# Substitutions in a nanobody designed against a DUF3368 domain-containing protein

The target is a bacterial DUF3368 domain-containing protein, with the sequence: MTDKGIVVNTSPWIALSICGQIPLLEKLYTDVCVPLHVKEEIMAGGRKSFGVYELETCEWVRIEKVHDIEKIKLLYELEQGEAEVIILAKEKGIQHVLIDEKIARLQAKVLGLKVIGTLGVLLMAKKKGLLNSIKPAIAKILGNGIWIRDEIVVGILQDAGEE

The starting nanobody, numbered sequentially rather than by an antibody scheme, is: QVQLQESGGGLEQAGDSLRLSCAASGLPFDVYGMGWFRQAPGKEREFVAYINWDGDDTYYTNSVKGRFTISRDNAKNTVYLQMNSLKPEDTAVYYCARVLTGIPRDDEGNYDYWGQGTQVTVSS

This is the structural model for those sequences.
Amino acid sequence: MTDKGIVVNTSPWIALSICGQIPLLEKLYTDVCVPLHVKEEIMAGGRKSFGVYELETCEWVRIEKVHDIEKIKLLYELEQGEAEVIILAKEKGIQHVLIDEKIARLQAKVLGLKVIGTLGVLLMAKKKGLLNSIKPAIAKILGNGIWIRDEIVVGILQDAGEE
Amino acid sequence: QVQLQESGGGLEQAGDSLRLSCAASGLPFDVYGMGWFRQAPGKEREFVAYINWDGDDTYYTNSVKGRFTISRDNAKNTVYLQMNSLKPEDTAVYYCARVLTGIPRDDEGNYDYWGQGTQVTVSS
Repeated sequence: MTDKGIVVNTSPWIALSICGQIPLLEKLYTDVCVPLHVKEEIMAGGRKSFGVYELETCEWVRIEKVHDIEKIKLLYELEQGEAEVIILAKEKGIQHVLIDEKIARLQAKVLGLKVIGTLGVLLMAKKKGLLNSIKPAIAKILGNGIWIRDEIVVGILQDAGEE
Repeated sequence: QVQLQESGGGLEQAGDSLRLSCAASGLPFDVYGMGWFRQAPGKEREFVAYINWDGDDTYYTNSVKGRFTISRDNAKNTVYLQMNSLKPEDTAVYYCARVLTGIPRDDEGNYDYWGQGTQVTVSS
């Protein structure tokens, strides 16, 4: 069991739900946090939407409220959920954030956080022997309406040895 | 860039069979869905068939169900359309396309790369 925490944003949670890989988060991290606003975004999709069942049933996920509202406002280029992921990580002393959006990833890095994306979680899981292949997960994500740039798909498959 | 090239078109008689091929080169193929569309003279391009990344999920327009079979060989970066029991109404230019998003499968706006097309002509 690793001694790591991570704060998770909406879109990676949904992408991991689409490919059936939410449980990887528990296997890779000892402390998985979701900001309250991110929970609200996921739940707003309704009972049958991706990510809702897992958020309701996974007992190892902590839902946390951000206290420093003024710092959220200073991240004005970001959606509220993204800003809450970054600020919650800072408030809790958690070093990792799971974010797929380009601007939010950059802002997190500037603030000293370690950023991983959905495909990075899949790759790390394969390298640790938790997955035999990342292709099925990537294909399910792509097939359910999530766009990924071709060069990112090529790069992650190369890194996984699945080209 | 993904480059899609259809082949196998031609002139056939009603009731005959024909197999179309679409070879992909360049960017990744084997994690993407693929589709076939066709455009008859004077008509809008219409959906024919869809196949997901590993071939275990297919979907067809009603007019070709039971006659056409879509398949793929990811080792060859190729998708196929087997067309049996051809009818004059099947006369069209056939295009293969790579899925941009998977939903809905029959909307051409959800496909990001298109081949040049191959002509299929079915005489009575």

All structures and outcomes described here are computed predictions, and none has been tested experimentally.

(1) The first design carries p.Leu27Met + p.Pro28Phe + p.Asp30Ser + p.Arg98Tyr. In the starting nanobody, Leu27 grazes target Asp150, Pro28 rests on target Val154, and Asp30 and Arg98 form salt bridges with target Lys135 and Asp150, respectively. Benchmarked against the start, the variant ranks far lower for predicted binding. It cannot be placed reliably on the target. Removing both salt bridges is a plausible cause, although the substitutions cannot be judged separately.

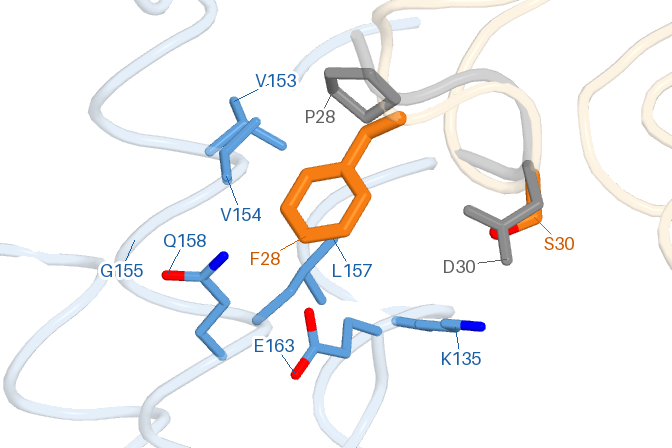
Binder p.Pro28Phe + p.Asp30Ser, overlaid on the earlier pose near target Lys135 and Val154, with old side chains gray, new ones orange and target residues blue. Here and below, any dashes link polar atoms that lie close in one sampled model; only those that persist from model to model count as bonds in the text.

(2) The substitution p.Ile103Leu alters a CDR3 residue that only brushes target Gly143. Computationally, this design binds comparably to the start, which is retained. Leu103 makes no lasting contact, suggesting that an exchange of similar side chains at the edge of the interface matters little.

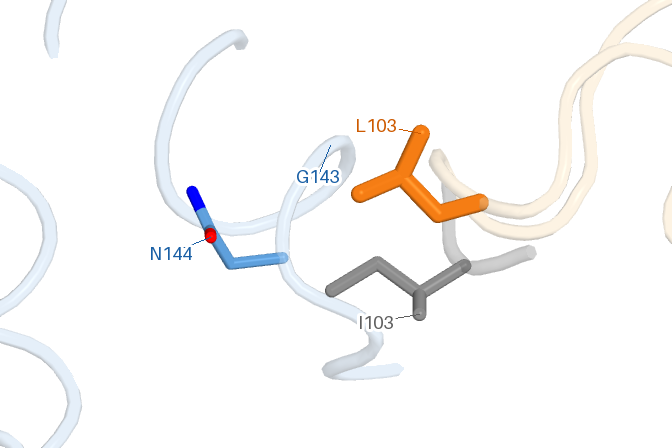
Binder p.Ile103Leu beside target Gly143 and Asn144.

(3) In p.Pro28Val + p.Trp53Ile, the replaced proline touches target Val154, and the CDR2 tryptophan lies across target Lys135, Pro136 and Ala139. The variant is predicted to be a far worse binder than the start. No dependable binding geometry emerges. Isoleucine may be too small to cover the helix as the indole ring does, but its effect is not isolated.

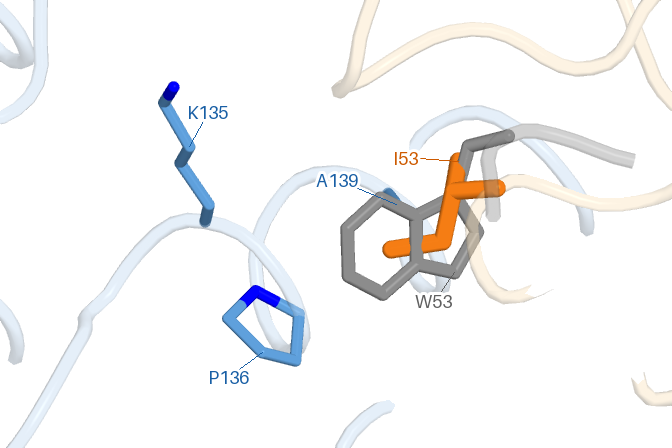
Binder p.Trp53Ile with target Lys135, Pro136 and Ala139.

(4) With p.Tyr113Asn, the binder replaces a CDR3 ring that lightly touches target Asp150. The design ranks about equally with the start for predicted binding and is not adopted. Asn113 has no stable contact, and packing shifts elsewhere: binder Pro28 reaches target Leu157, while binder Val31 leaves target Ile138. The tyrosine appears to contribute little here.

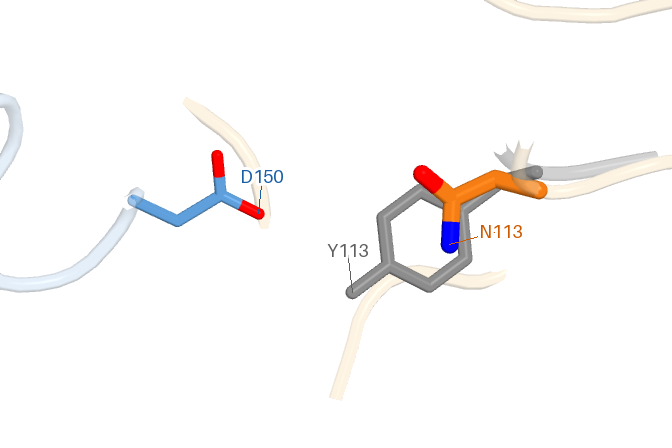
Binder p.Tyr113Asn near target Asp150.

(5) The substitution p.Leu100Gln changes the CDR3 residue lying against target Trp147. Computationally, this design binds far more favorably than the start and becomes the best design so far. Gln100 lies against the same tryptophan, so the contacts do not explain the gain. Its polar amide may suit a partly exposed position better than leucine does.

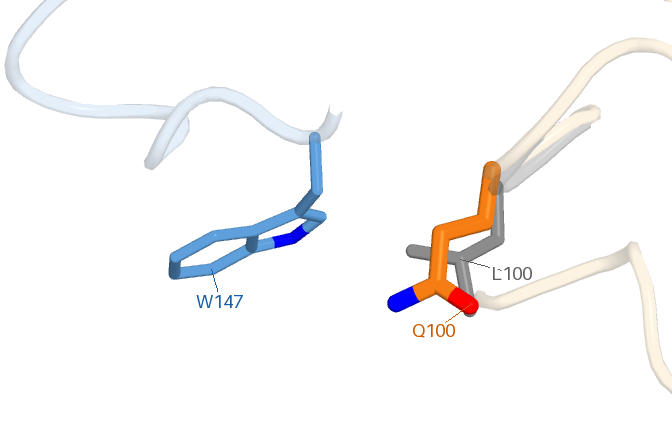
Binder p.Leu100Gln beside target Trp147.

(6) To the Gln100 design are added p.Val99Ala + p.Ile103Leu + p.Asp112Ala + p.Tyr113Lys. Beforehand, Val99 has no stable target contact, Ile103 skims target Gly143 and Asn144, Asp112 sits near the like-charged target Asp150, and Tyr113 hydrogen-bonds to that aspartate. The variant is a better predicted binder than the best design so far, and all four substitutions are carried forward. Neither alanine engages the target, Leu103 rests on target Asn144, and Lys113 grazes Asp150. Binder Gln100 gains a hydrogen bond to target Trp147, and binder Gly102 a backbone hydrogen bond to target Leu142. Removing a negative charge and adding a positive one near Asp150 probably helps, although no single substitution can be credited.

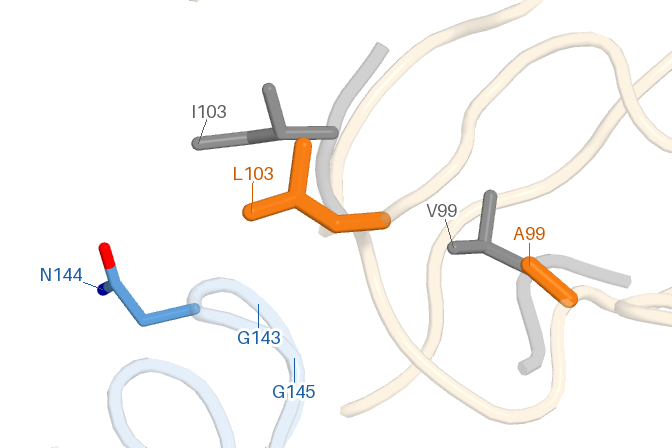
Binder p.Val99Ala + p.Ile103Leu with target Gly143, Asn144 and Gly145.

(7) The pair p.Trp53Leu + p.Gly102Tyr replaces the ring covering target Pro136 and Ala139 and the glycine bonded to the backbone of target Leu142. Against the best design so far, it ranks far lower for predicted binding. The complex cannot be modelled with confidence. Leucine offers less packing surface, and tyrosine may crowd a close approach between backbones; either could be responsible.

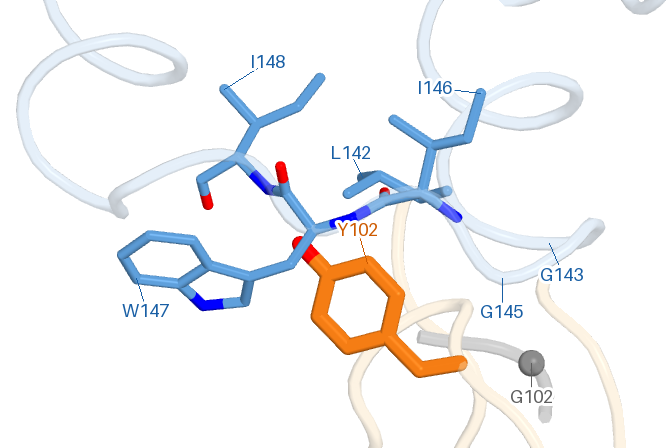
Binder p.Gly102Tyr, overlaid on the earlier pose near target Leu142, Gly143 and Trp147.

(8) In CDR1, p.Pro28Lys + p.Asp30Glu alters the proline now touching target Leu157 and the aspartate paired with target Lys135. Computed binding is much less favorable than for the best design so far. Lys28 touches target Leu157 and Glu163, and Glu30 keeps the salt bridge, but binder Gln100 loses its hydrogen bond to target Trp147. The local contacts hardly explain so large a drop, though a charge beside hydrophobic Leu157 may be costly.

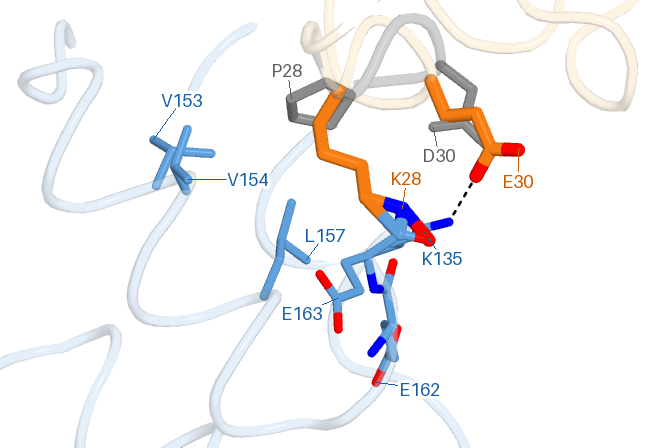
Binder p.Pro28Lys + p.Asp30Glu with target Lys135, Leu157 and Glu163.

(9) The design p.Asp30His + p.Tyr32Phe changes the same aspartate, bridged to target Lys135, and a tyrosine resting on target Leu142. It is predicted to be a far worse binder than the best design so far. Both new residues keep their packing partners, but the salt bridge disappears and binder Gln100 parts from target Trp147. A mostly neutral histidine probably cannot replace the carboxylate, and the missing tyrosine hydroxyl may also matter.

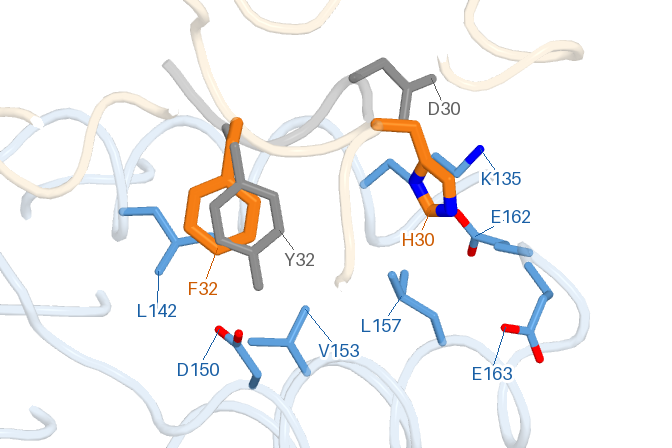
Binder p.Asp30His + p.Tyr32Phe with target Lys135, Leu142 and Asp150.

(10) In CDR3, p.Arg98Val + p.Thr101Val replaces the arginine paired with target Asp150 and the threonine against target Gly145 and Trp147. Benchmarked against the best design so far, the variant ranks lower for predicted binding. Val101 preserves the threonine's contacts, but Val98 makes no lasting contact, and binder Gln100 and Val31 lose target Trp147 and Leu142, respectively. The missing salt bridge is a likely contributor, though not tested alone.

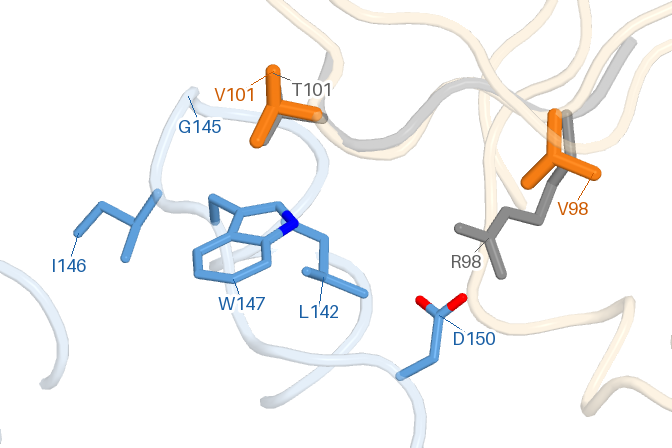
Binder p.Arg98Val + p.Thr101Val with target Gly145, Trp147 and Asp150.

(11) The single substitution p.Tyr32His changes the ring that rests on target Leu142. Computationally, the design binds far less favorably than the best design so far. His32 still meets Leu142, but the backbone bond of binder Gly102 moves to target Gly143, and binder Gln100 loses its hydrogen bond. Tyrosine's larger, more hydrophobic ring may both cover the leucine better and help position CDR3.

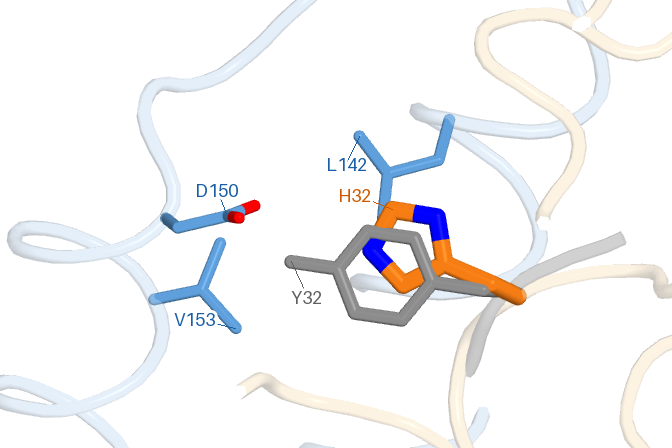
Binder p.Tyr32His with target Leu142, Asp150 and Val153.

(12) With p.Trp53Arg + p.Leu103Asn, polar residues replace the tryptophan on target Pro136 and Ala139 and the leucine on target Asn144. The variant is expected to be a much worse binder than the best design so far. Arg53 keeps only Ala139, Asn103 has no stable partner, and binder Gln100 again loses its hydrogen bond. A flexible, charged arginine seems poorly matched to this nonpolar patch, although the lost leucine packing may contribute.

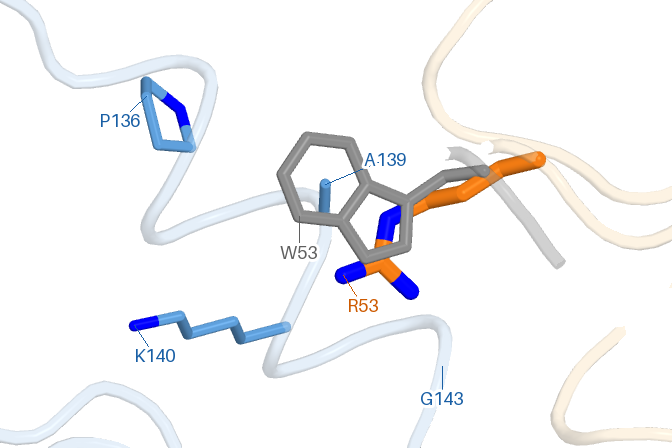
Binder p.Trp53Arg with target Pro136, Ala139 and Lys140.

(13) This design combines p.Asp30Ser + p.Trp53Arg + p.Leu103Phe + p.Asp106Gly. Beforehand, Asp30 pairs with target Lys135, Trp53 covers target Pro136 and Ala139, Leu103 meets target Asn144, and Asp106 has no consistent target contact. For predicted binding, it ranks far below the best design so far. Its placement on the target is uncertain, plausibly because a salt bridge and an aromatic contact are removed together.

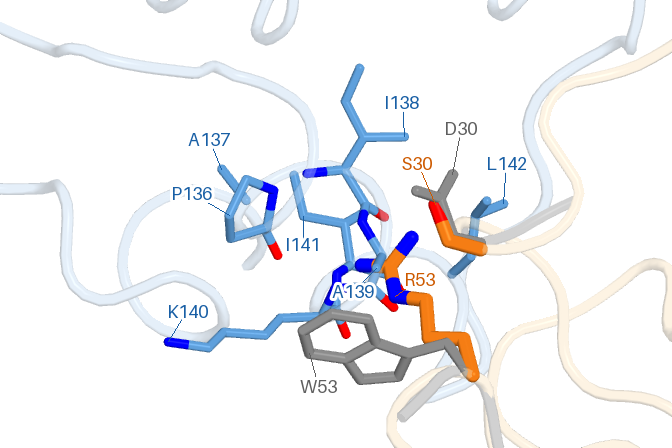
Binder p.Asp30Ser + p.Trp53Arg, overlaid on the earlier pose near target Pro136, Ala139 and Lys140.

(14) Another combination is p.Val31Leu + p.Thr101Phe + p.Gly102Asp + p.Leu103Ile. Val31 sits among target Lys135, Ala139 and Leu142; Thr101 touches target Gly145 and Trp147; Gly102 bonds to the backbone of target Leu142; and Leu103 meets target Asn144. Computed binding compares unfavorably with the best design so far. Leu31 gains target Ile138 and Leu157 but loses Ala139. Phe101 trades Trp147 for target Gly143, Asp102 shifts the backbone bond to that glycine, Ile103 disengages, and binder Gln100 loses its hydrogen bond. The larger side chains probably displace CDR3 along the target.

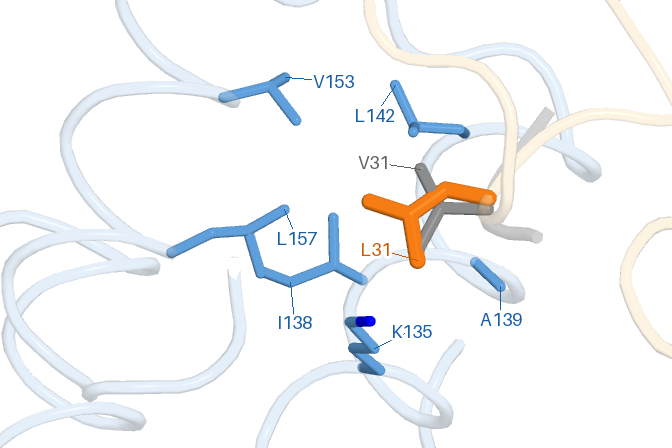
Binder p.Val31Leu with target Lys135, Ile138, Leu142 and Leu157.

(15) The pair p.Val31Lys + p.Tyr32Phe alters the valine among target Lys135, Ala139 and Leu142, and the tyrosine on that same leucine. The variant is predicted to be a far worse binder than the best design so far. No reliable complex is obtained. Lysine would put a positive charge into a largely hydrophobic site beside target Lys135, although the lost hydroxyl could share the blame.

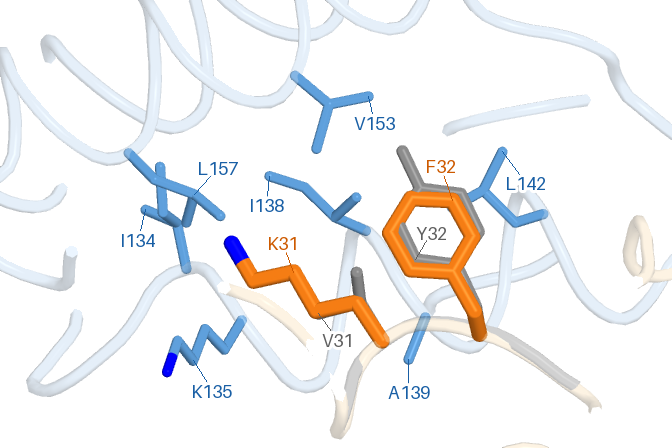
Binder p.Val31Lys + p.Tyr32Phe, overlaid on the earlier pose near target Lys135, Ile138 and Leu142.

(16) The pair p.Pro28Val + p.Val31Ile alters the proline on target Leu157 and the valine among target Lys135, Ala139 and Leu142. Benchmarked against the best design so far, it ranks higher for predicted binding, and both substitutions are carried forward. Val28 keeps Leu157, and Ile31 adds target Ile138 to the valine's contacts, while binder Leu103 leaves target Asn144. Isoleucine's extra carbon may fill the hydrophobic site more completely, though neither substitution is isolated. The tolerance of Val28 here suggests that design 3 suffers mainly from losing Trp53.

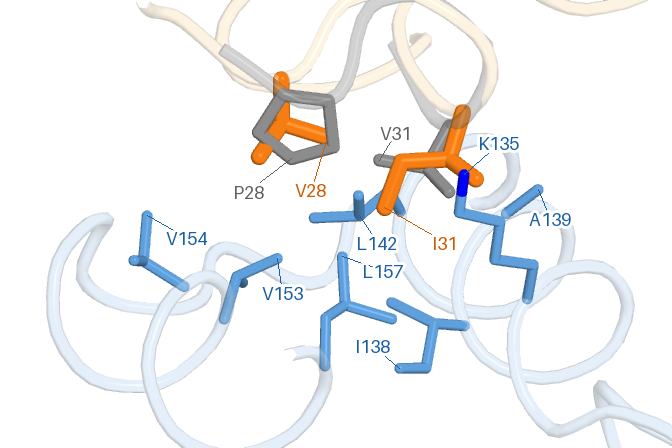
Binder p.Pro28Val + p.Val31Ile with target Ile138, Leu142 and Leu157.

(17) The design p.Ile31Leu + p.Tyr32Asp changes the isoleucine against target Lys135, Ile138, Ala139 and Leu142, and the tyrosine on Leu142. Computationally, it binds far less favorably than the best design so far. The binder finds no convincing orientation. Aspartate likely sacrifices the ring's packing and may repel target Asp150, while leucine's different branching could also fit poorly.

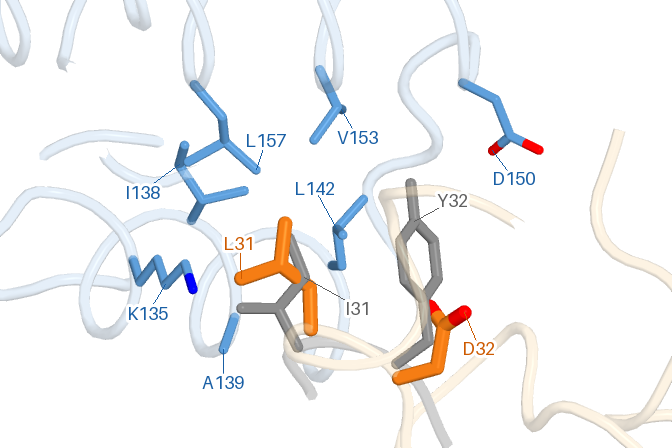
Binder p.Ile31Leu + p.Tyr32Asp with target Ile138, Leu142 and Asp150.

The best design overall is design 16, carrying p.Pro28Val + p.Val31Ile + p.Val99Ala + p.Leu100Gln + p.Ile103Leu + p.Asp112Ala + p.Tyr113Lys. Its interface is modelled with confidence, and it is predicted to bind far better than the start.

Its sequence is: QVQLQESGGGLEQAGDSLRLSCAASGLVFDIYGMGWFRQAPGKEREFVAYINWDGDDTYYTNSVKGRFTISRDNAKNTVYLQMNSLKPEDTAVYYCARAQTGLPRDDEGNYAKWGQGTQVTVSS

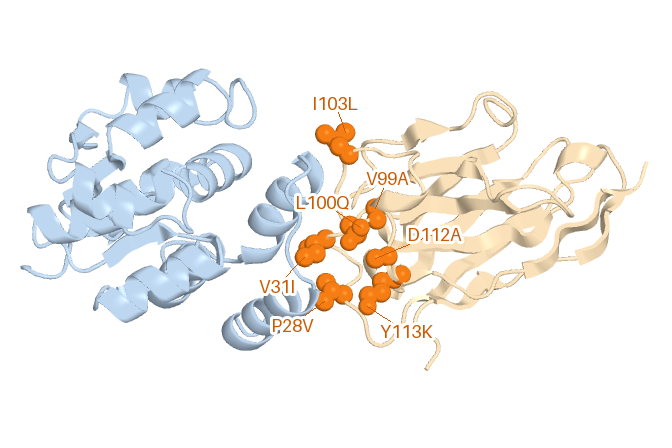
The whole final complex, with the target pale blue, the binder pale orange and side chains that differ from the start as orange spheres.

Against the target's helices, the predictions favor closely fitted hydrophobic packing. Binder Val28 meets target Leu157, and binder Ile31 fits among target Lys135, Ile138, Ala139 and Leu142. Large aromatic rings complete this surface, with binder Tyr32 on target Leu142 and binder Trp53 on target Pro136 and Ala139. Complementary charges flank it: binder Asp30 pairs with target Lys135, and in the final model binder Arg98 and Lys113 both form salt bridges with target Asp150. Along the target loop, the predictions favor binder Gln100 against target Trp147, the clearest gain from a single substitution, followed by a compact Thr101 and a Gly102 that bonds to the backbone of target Leu142.

The predictions disfavor histidine at binder position 32. On the less direct evidence of combined substitutions, they also argue against charges at binder positions 28, 31 and 32, replacement of Trp53, bulky residues at 101 and 102, an acid at 112, and loss of the salt bridges made by Asp30 and Arg98.